# Mutating a minibinder against a lysine-rich transposase surface

The site on this bacterial IS116/IS110/IS902 family transposase posed a mixed chemical problem: its nonpolar side chains lay on helices among many lysines. A binder had to cover the greasy surface while accommodating flexible, positively charged neighbours that are costly to strip of water. All structures and rankings here came from computation, not experiment.

Target sequence: MPNGEELLKIKGVGVKTAVGFISEVGDIKRYEDARQIQKLAGLNIVENSSGKYKGQTCISKRGRGRLRSSLFKAMITIVAKNEEFKQLHRYYTTRENNPLKKKQSLIALCCKLIRVFYAILKKGVKYDGNKMLSDIKREALARTA

Starting binder: SEEDERFEEVLDKGLDKLFKAYDEGKSKEAIRKIYREAARELEAFPVKTDEQKFILELMAELVEEMIDDDQ

Modelled complex:
């Protein structure tokens, strides 16, 4: 798949993770929005009243268990190997407003990874780790607006 | 390396057991037992990279959260 190689440029994302994602998701053209893939995996993010994640990030039992499990396992390794994801994990778990538990942070990062994979696979966007950190800050501020 | 690949295989199997037990609502004791067995196998690797050490610490933290959630 032409855009599949770009997934491998994300440090910590190996062939097993990329192939596993594509296998579970199938034809990316079927999805109009990355959030549809998040729902397929049973991953939910709810914003809190301050514009950050509301309530708690949780796993829906209606999604595909294999996709959810594969992404979560991959994220444990990704956070260890990828400095951008490690910094985001630290930010989510240590920020002053609504710090996430470790599990909640990993779920939020899985949702971010799905968004990145979707953009690469469907739209041909190139991965940029520095932009990903900036996008997280902008995304948090935009949700308060 | 072949040792790094073996570490990742052991980790993958351990995480599968943990997530399955957690999703099935197994007791705190069952989850702790699964964690200790996986951790023992991973700690047996004689040389661990900084990344592997980070993974072990994160895994321990996640297990503590799983047990505290009563979920």
């Amino acid at each position: 798949m032409p855009n599949g190689e770009e997934l491998l440029k994300i440090k910590g994302v190996g062939v097993k993770t990329a192939v596993g994602f594509i296998s579970e998701v199938g034809d990316i053209k079927r999805y109009e929005d990355a959030r549809q893939i998040q729902k397929l995996a049973g991953l939910n993010i709810v914003e809190n009243s301050s514009g950050k994640y509301k309530g708690q990030t949780c796993i829906s039992k209606r999604g595909r268990g294999r996709l959810r499990s594969s992404l979560f396992k991959a994220m444990i390794t990704i956070v260890a190997k990828n400095e951008e994801f490690k910094q985001l994990h630290r930010y989510y778990t240590t920020r002053e407003n609504n710090p996430l538990k470790k599990k909640q942070s990993l779920i939020a990062l899985c949702c971010k990874l799905i968004r990145v994979f979707y953009a690469i696979l469907k739209k041909g966007v190139k991965y940029d780790g520095n932009k990903m950190l900036s996008d997280i800050k902008r995304e948090a501020l935009a949700r308060t607006a | 390396s072949e040792e790094d690949e073996r570490f990742e295989e052991v980790l993958d199997k351990g995480l599968d057991k943990l997530f399955k037990a957690y999703d099935e609502g197994k007791s705190k004791e069952a989850i702790r037992k699964i964690y200790r067995e996986a951790a023992r196998e991973l700690e047996a690797f004689p040389v661990k990279t900084d990344e592997q050490k980070f993974i072990l610490e994160l895994m321990a933290e996640l297990v503590e959260e799983m047990i505290d959630d009563d979920q």

Binder helix 1 lay against target F72, K73 and I76, while helix 3 reached from target A80 to K101, K102 and K103. Each design was made from, and compared with, the best one so far, called the reference.

## D12E/E65H

Binder D12, on helix 1, formed salt bridges with target K16 and K73. Binder E65, on helix 3, lay against target K101 and K102 and hydrogen-bonded to the backbone of K102 and K103. With D12E/E65H, the design ranked far worse than the start.

The binder shifted: E12 kept only its bridge to target K16, and H65 touched target I59 and K103 without the backbone bonds. Either loss of polar pairing could have been responsible.

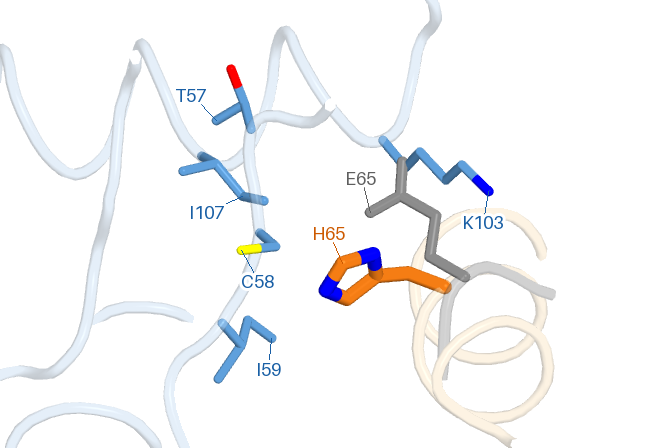
E65H near target T57, C58, I59, K103 and I107, with the old binder overlaid on the new pose, the old side chain gray, the new one orange and target residues blue. In every panel, a dashed line is a polar contact in that particular model; the text goes by what most predictions agree on, which may be fewer bonds.

## F19W/L62F

F19W/L62F enlarged binder F19, which touched target F72, K73 and I76, and binder L62, which touched target I76, K102, K103 and L106. The pair ranked far lower than the reference.

In a shifted pose, W19 met target R68, S69 and F72, and F62 met only F72. Both had left target I76, suggesting that the combined bulk did not fit the original arrangement.

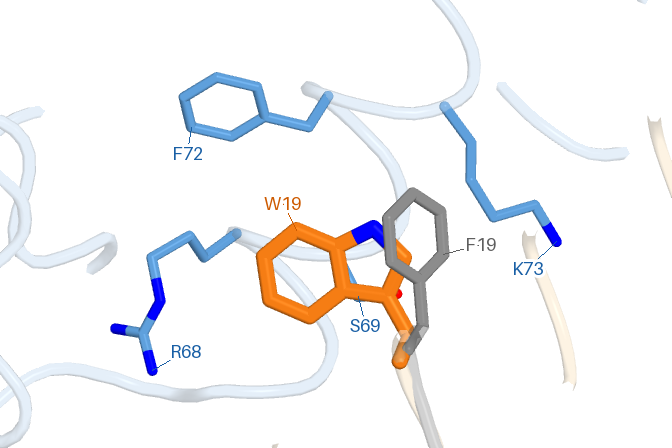
F19W beside target R68, S69, F72 and K73, with the old binder overlaid on the new pose.

## Y22F

Binder Y22 rested against target K103 and hydrogen-bonded to it. Y22F, which removed the hydroxyl, ranked better and became the reference.

F22 had no stable target contact, but binder M66 now reached target K103, and binder L62 exchanged target K102 for F72. Binder D12 lost its packing against target K73. Releasing the hydrogen bond may have let helix 3 settle more favorably.

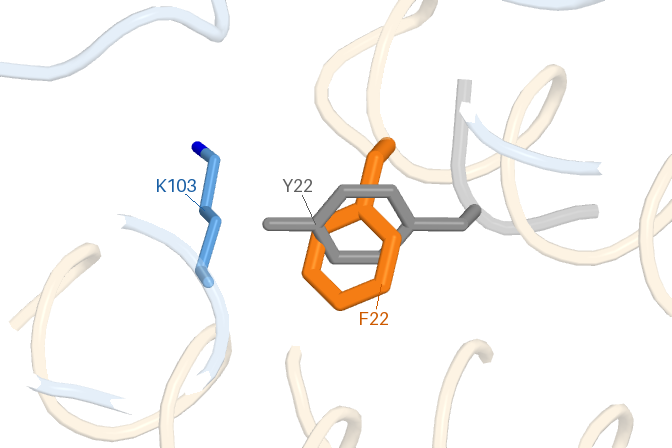
Y22F beside target K103.

## E65Q

E65Q put a neutral amide in place of the binder carboxylate that bonded to the backbone of target K102 and K103. The design ranked far worse.

Q65 held on to K103 alone, and new polar contacts from binder D23 to target R68 and S69 did not compensate. K102 and K103 lay at the start of a target helix, where exposed backbone NH groups typically welcome a negative charge. Glutamate probably capped that helix better than glutamine could.

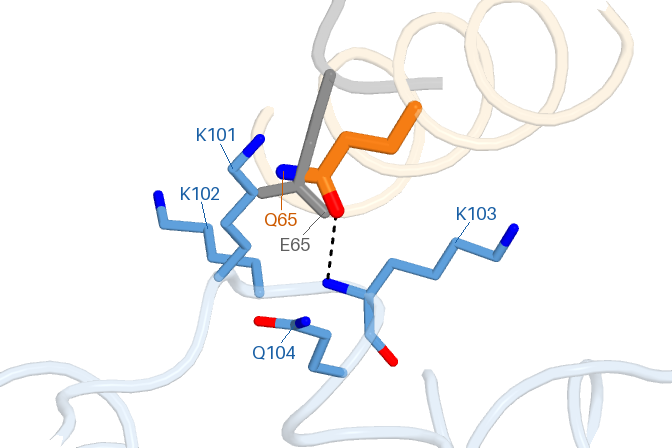
E65Q with target K101, K102, K103 and Q104.

## F54W/E65Q

F54W enlarged the helix 3 ring lying on target V79, A80 and K86, while E65Q again altered the residue bonded to the backbone of target K102 and K103. This combination ranked far lower.

No reliable pose emerged. E65Q had been damaging alone, so the result said little about tryptophan at position 54.

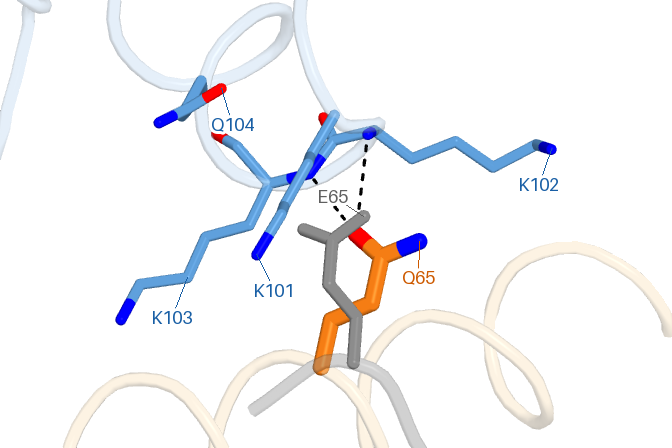
E65Q, from F54W/E65Q, with target K101, K102, K103 and Q104.

## D16E/I55F

Binder D16 formed a salt bridge with target K73, and binder I55 touched target A80. Enlarging both through D16E/I55F gave a design that ranked far worse.

Its placement was too uncertain for contacts to explain the result. Crowding by the ring and a poorer salt-bridge geometry were both possible.

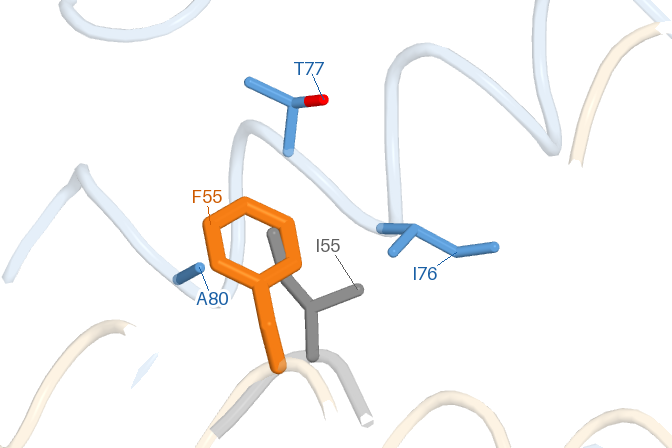
I55F near target I76, T77 and A80.

## D23W/L62W

D23W/L62W placed tryptophans at binder D23, which grazed target R68, and binder L62, which nestled among target F72, I76, K103 and L106. It ranked far lower than the reference.

The binder could not be positioned with confidence. As with L62F, an aromatic ring may have been too large for that space, although neither mutation was tested alone.

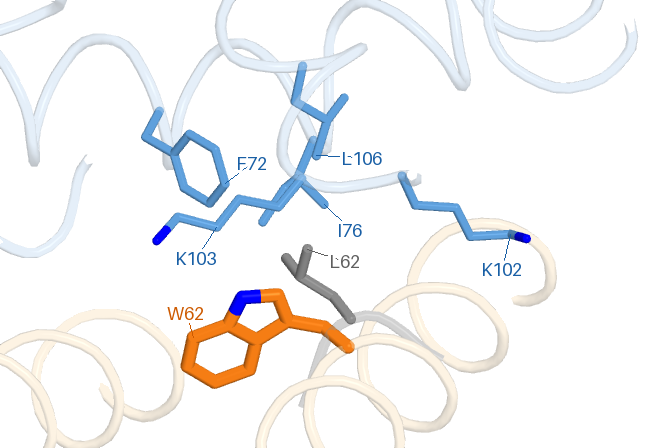
L62W overlaid on the earlier design's pose, among target F72, I76, K102, K103 and L106.

## L15K/F54V

Binder L15 covered target K73 and I76, and binder F54 covered target V79, A80 and K86. L15K/F54V, adding a charge at one and shrinking the other, ranked far worse.

K15 hydrogen-bonded to target T77 and the K73 backbone but left I76, while V54 reached only A80. Salt bridges from binder D12 to target K73 and binder D69 to target K101 also disappeared. The new hydrogen bonds apparently could not repay the lost nonpolar cover and charge pairing.

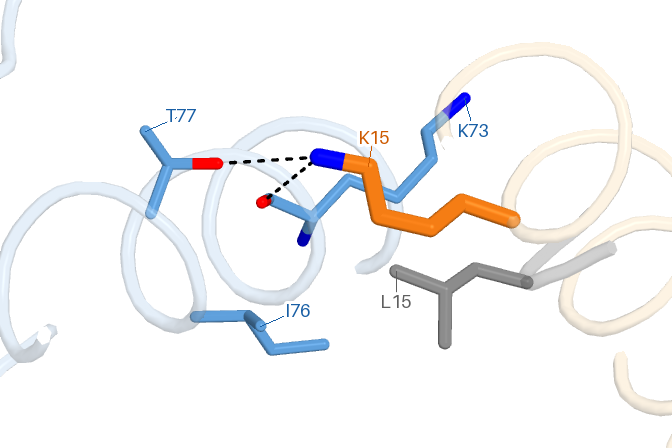
L15K with target K73, I76 and T77.

## E51I

Binder E51, on helix 3, leaned on target A80 and K81. E51I ranked about the same and was not carried forward.

I51 touched the same residues, and binder D12 regained its packing against target K73. The position seemed to supply contact surface with little need for charge.

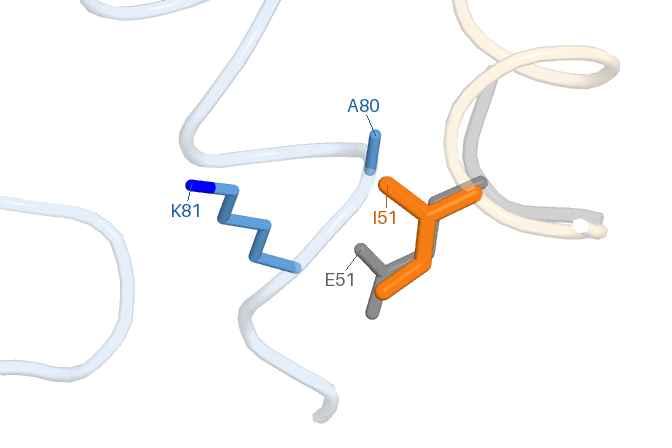
E51I beside target A80 and K81.

## D69L

Near the end of helix 3, binder D69 formed a salt bridge with target K101. With the nonpolar replacement D69L, the design ranked far lower.

The pose changed, bringing L69 onto target I59. Binder L62 lost target K103 and L106, and binder E65 lost target K101. The salt bridge had probably helped hold this end of the helix in register.

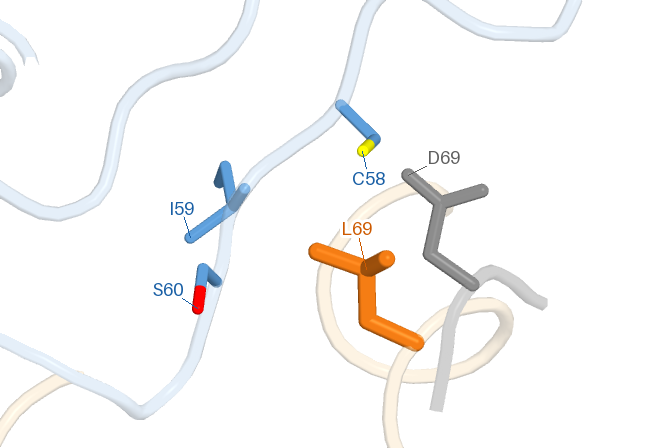
D69L near target C58, I59 and S60, with the old binder overlaid on the new pose.

## D23Y

D23Y introduced a ring where binder helix 1 only brushed target R68. It ranked worse.

Y23 merely skimmed target R62 and R68, and binder M66 lost its contact with target K103. The mutation may have given up a useful negative charge near the arginines without burying much surface in return.

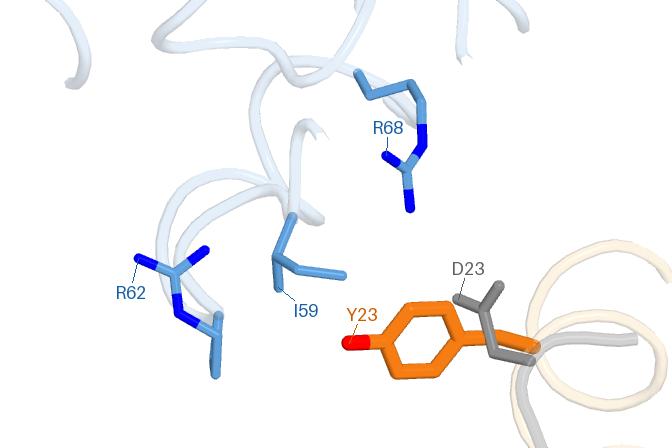
D23Y with target I59, R62 and R68.

## E61M/D70S

In the reference, binder E61 lay against target K102 and formed a salt bridge with it, whereas binder D70 had no lasting target contact. E61M/D70S ranked far worse.

M61 touched target K102 and K103 without the bridge. The binder moved, with its F22 reaching target I59 and K61 and its F19 leaving target K73. Losing negative charge near the lysines was a plausible cause, though the two mutations were not separated.

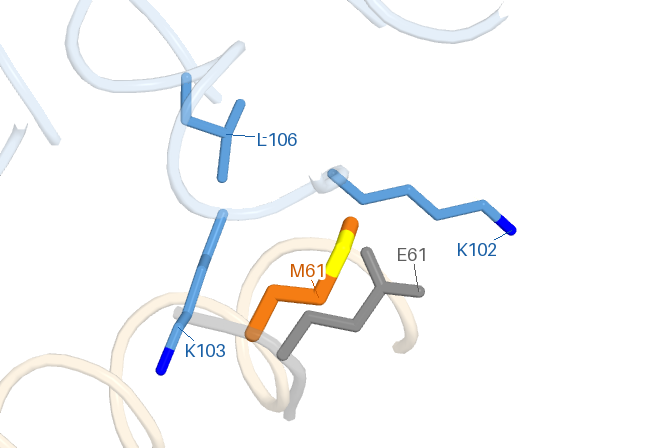
E61M beside target K102, K103 and L106, with the old binder overlaid on the new pose.

## F54Y/D70S

F54Y added a hydroxyl to the binder ring on target V79, A80 and K86, and D70S again changed a residue with no settled partner. Together they ranked higher, and both joined Y22F in the reference.

Y54 kept the same neighbours, S70 remained free, and binder L62 regained target K102. Tyrosine might suit a nonpolar patch bordered by lysine, but the contacts did not show which mutation helped. D70S was at least tolerable in this pairing, which cast suspicion on E61M in the previous design.

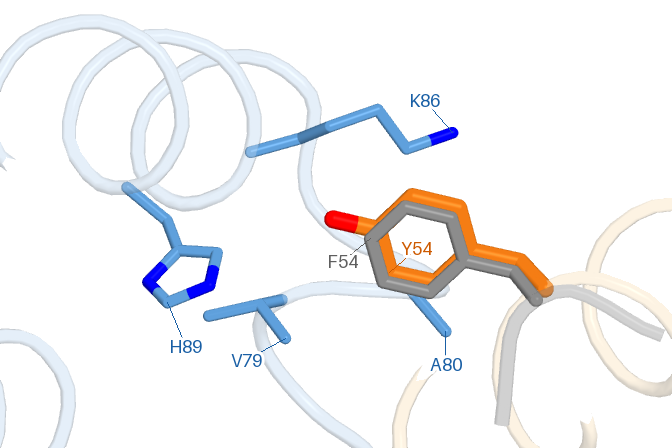
F54Y with target V79, A80, K86 and H89.

## E8Y/F19L

On helix 1, binder E8 formed a salt bridge with target K81, and binder F19 touched target F72, K73 and I76. E8Y/F19L ranked better, and both mutations were carried forward.

Y8 lay against target T77 and K81, L19 touched only target F72, and binder D69 added packing against target K101. A ring along the hydrocarbon stem of a lysine may have been worth more than an exposed salt bridge, or leucine may have fitted more easily. Neither mutation could be credited alone.

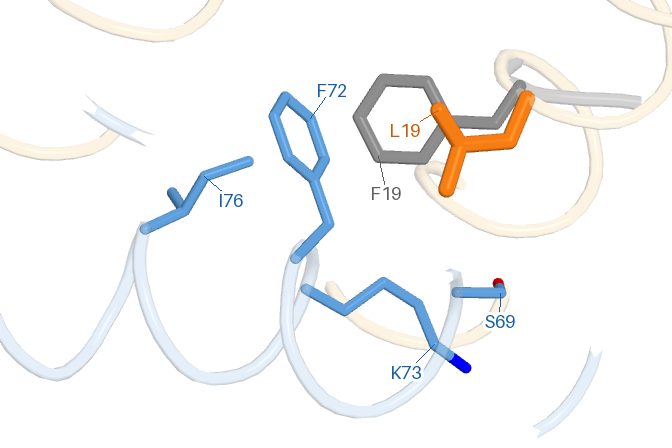
F19L among target S69, F72, K73 and I76.

## E61D/D69E

E61D shortened the binder acid resting on target K102, and D69E lengthened the one bridged to target K101. The design ranked roughly level with the reference, which was retained.

D61 formed a salt bridge with K102, while E69 made only glancing contact with target K101 and K103. A gain and a loss may have cancelled, or keeping the negative charge may have mattered more than exact pairing.

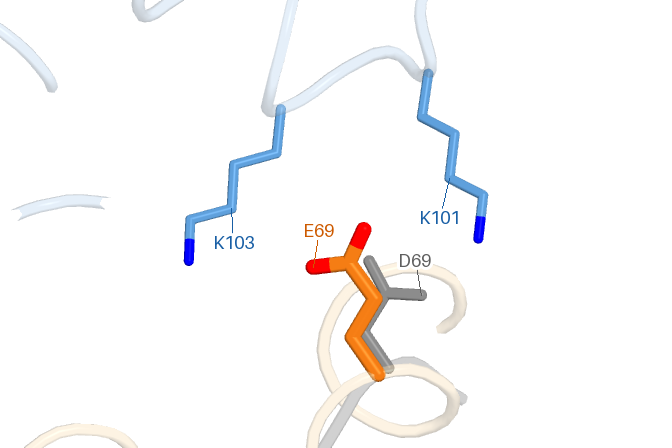
D69E beside target K101 and K103.

## E65K

E65K reversed the charge of the binder residue that touched target K101 and bonded to the backbone of target K102 and K103. It ranked far lower.

There was no dependable pose to inspect. Lysine cannot accept those hydrogen bonds and would probably be repelled by the target lysines, consistent with the proposed capping role.

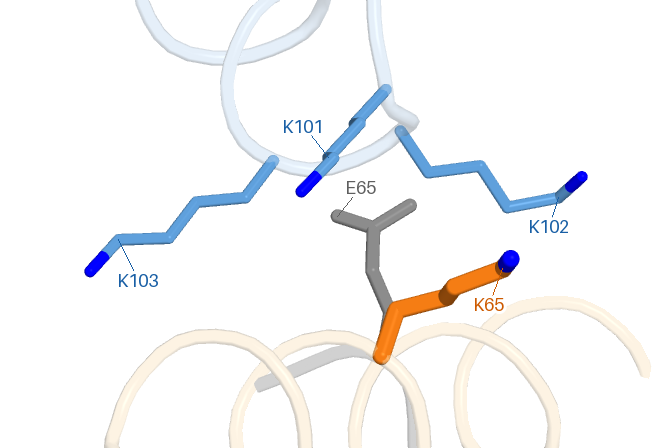
E65K with target K101, K102 and K103.

## L19S/E65Q

L19S made the binder's contact with target F72 small and polar, and E65Q neutralized the acid at the backbone of target K102 and K103. The resulting design ranked far worse.

Its pose was unresolved. Serine may have left F72 less covered, but E65Q alone could have accounted for the drop.

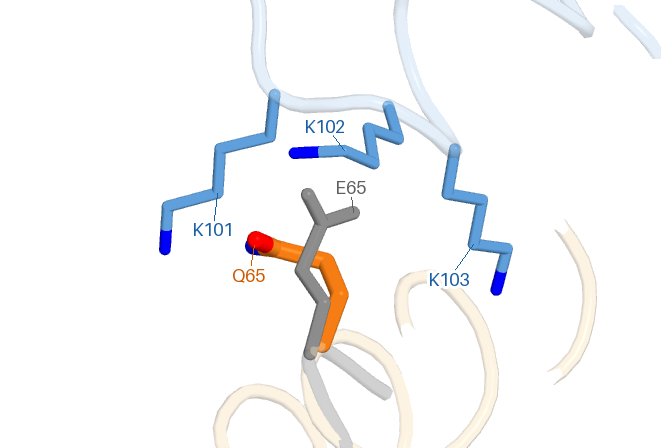
E65Q overlaid on the earlier design's pose, with target K101, K102 and K103.

## E8Y/F19L/Y22F/F54Y/D70S

The best design overall carried these five mutations. It ranked far higher than the start, and its interface was predicted with confidence.

Final binder: SEEDERFYEVLDKGLDKLLKAFDEGKSKEAIRKIYREAARELEAFPVKTDEQKYILELMAELVEEMIDDSQ

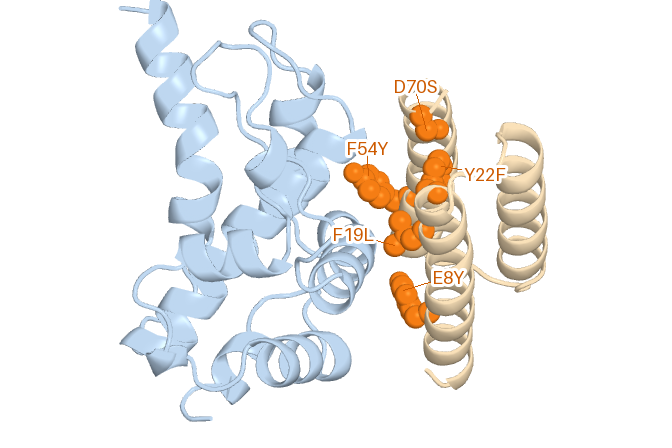
The whole final complex, with the target pale blue, the binder pale orange and side chains that differ from the start as orange spheres.

## What the predictions favored

The predictions favored a nonpolar centre flanked by acids. The clearest preference was for glutamate at binder position 65, bonded to the backbone of target K102 and K103: every design with glutamine, histidine or lysine there ranked far lower. Acids were also favored at binder positions 61 and 69, where a joint swap of lengths was tolerated. Binder D12 and D16 remained paired with target K73, and D12 also with target K16.

In the centre, the best design used medium-sized aliphatic residues, binder L15, L19, I55, L58 and L62, to cover target F72, I76, A80 and L106. Binder Y8 and Y54 lay where target K81 and K86 bordered that patch. Phenylalanine was preferred to tyrosine at binder position 22, and position 51 accepted glutamate or isoleucine.

The rankings argued most directly against removing the binder's negative charge at 65 or 69, and less strongly against tyrosine at 23. Aromatic rings at 55 or 62, tryptophan at 19, lysine at 15, valine at 54 and methionine at 61 also looked unfavorable, though each was seen only alongside another mutation.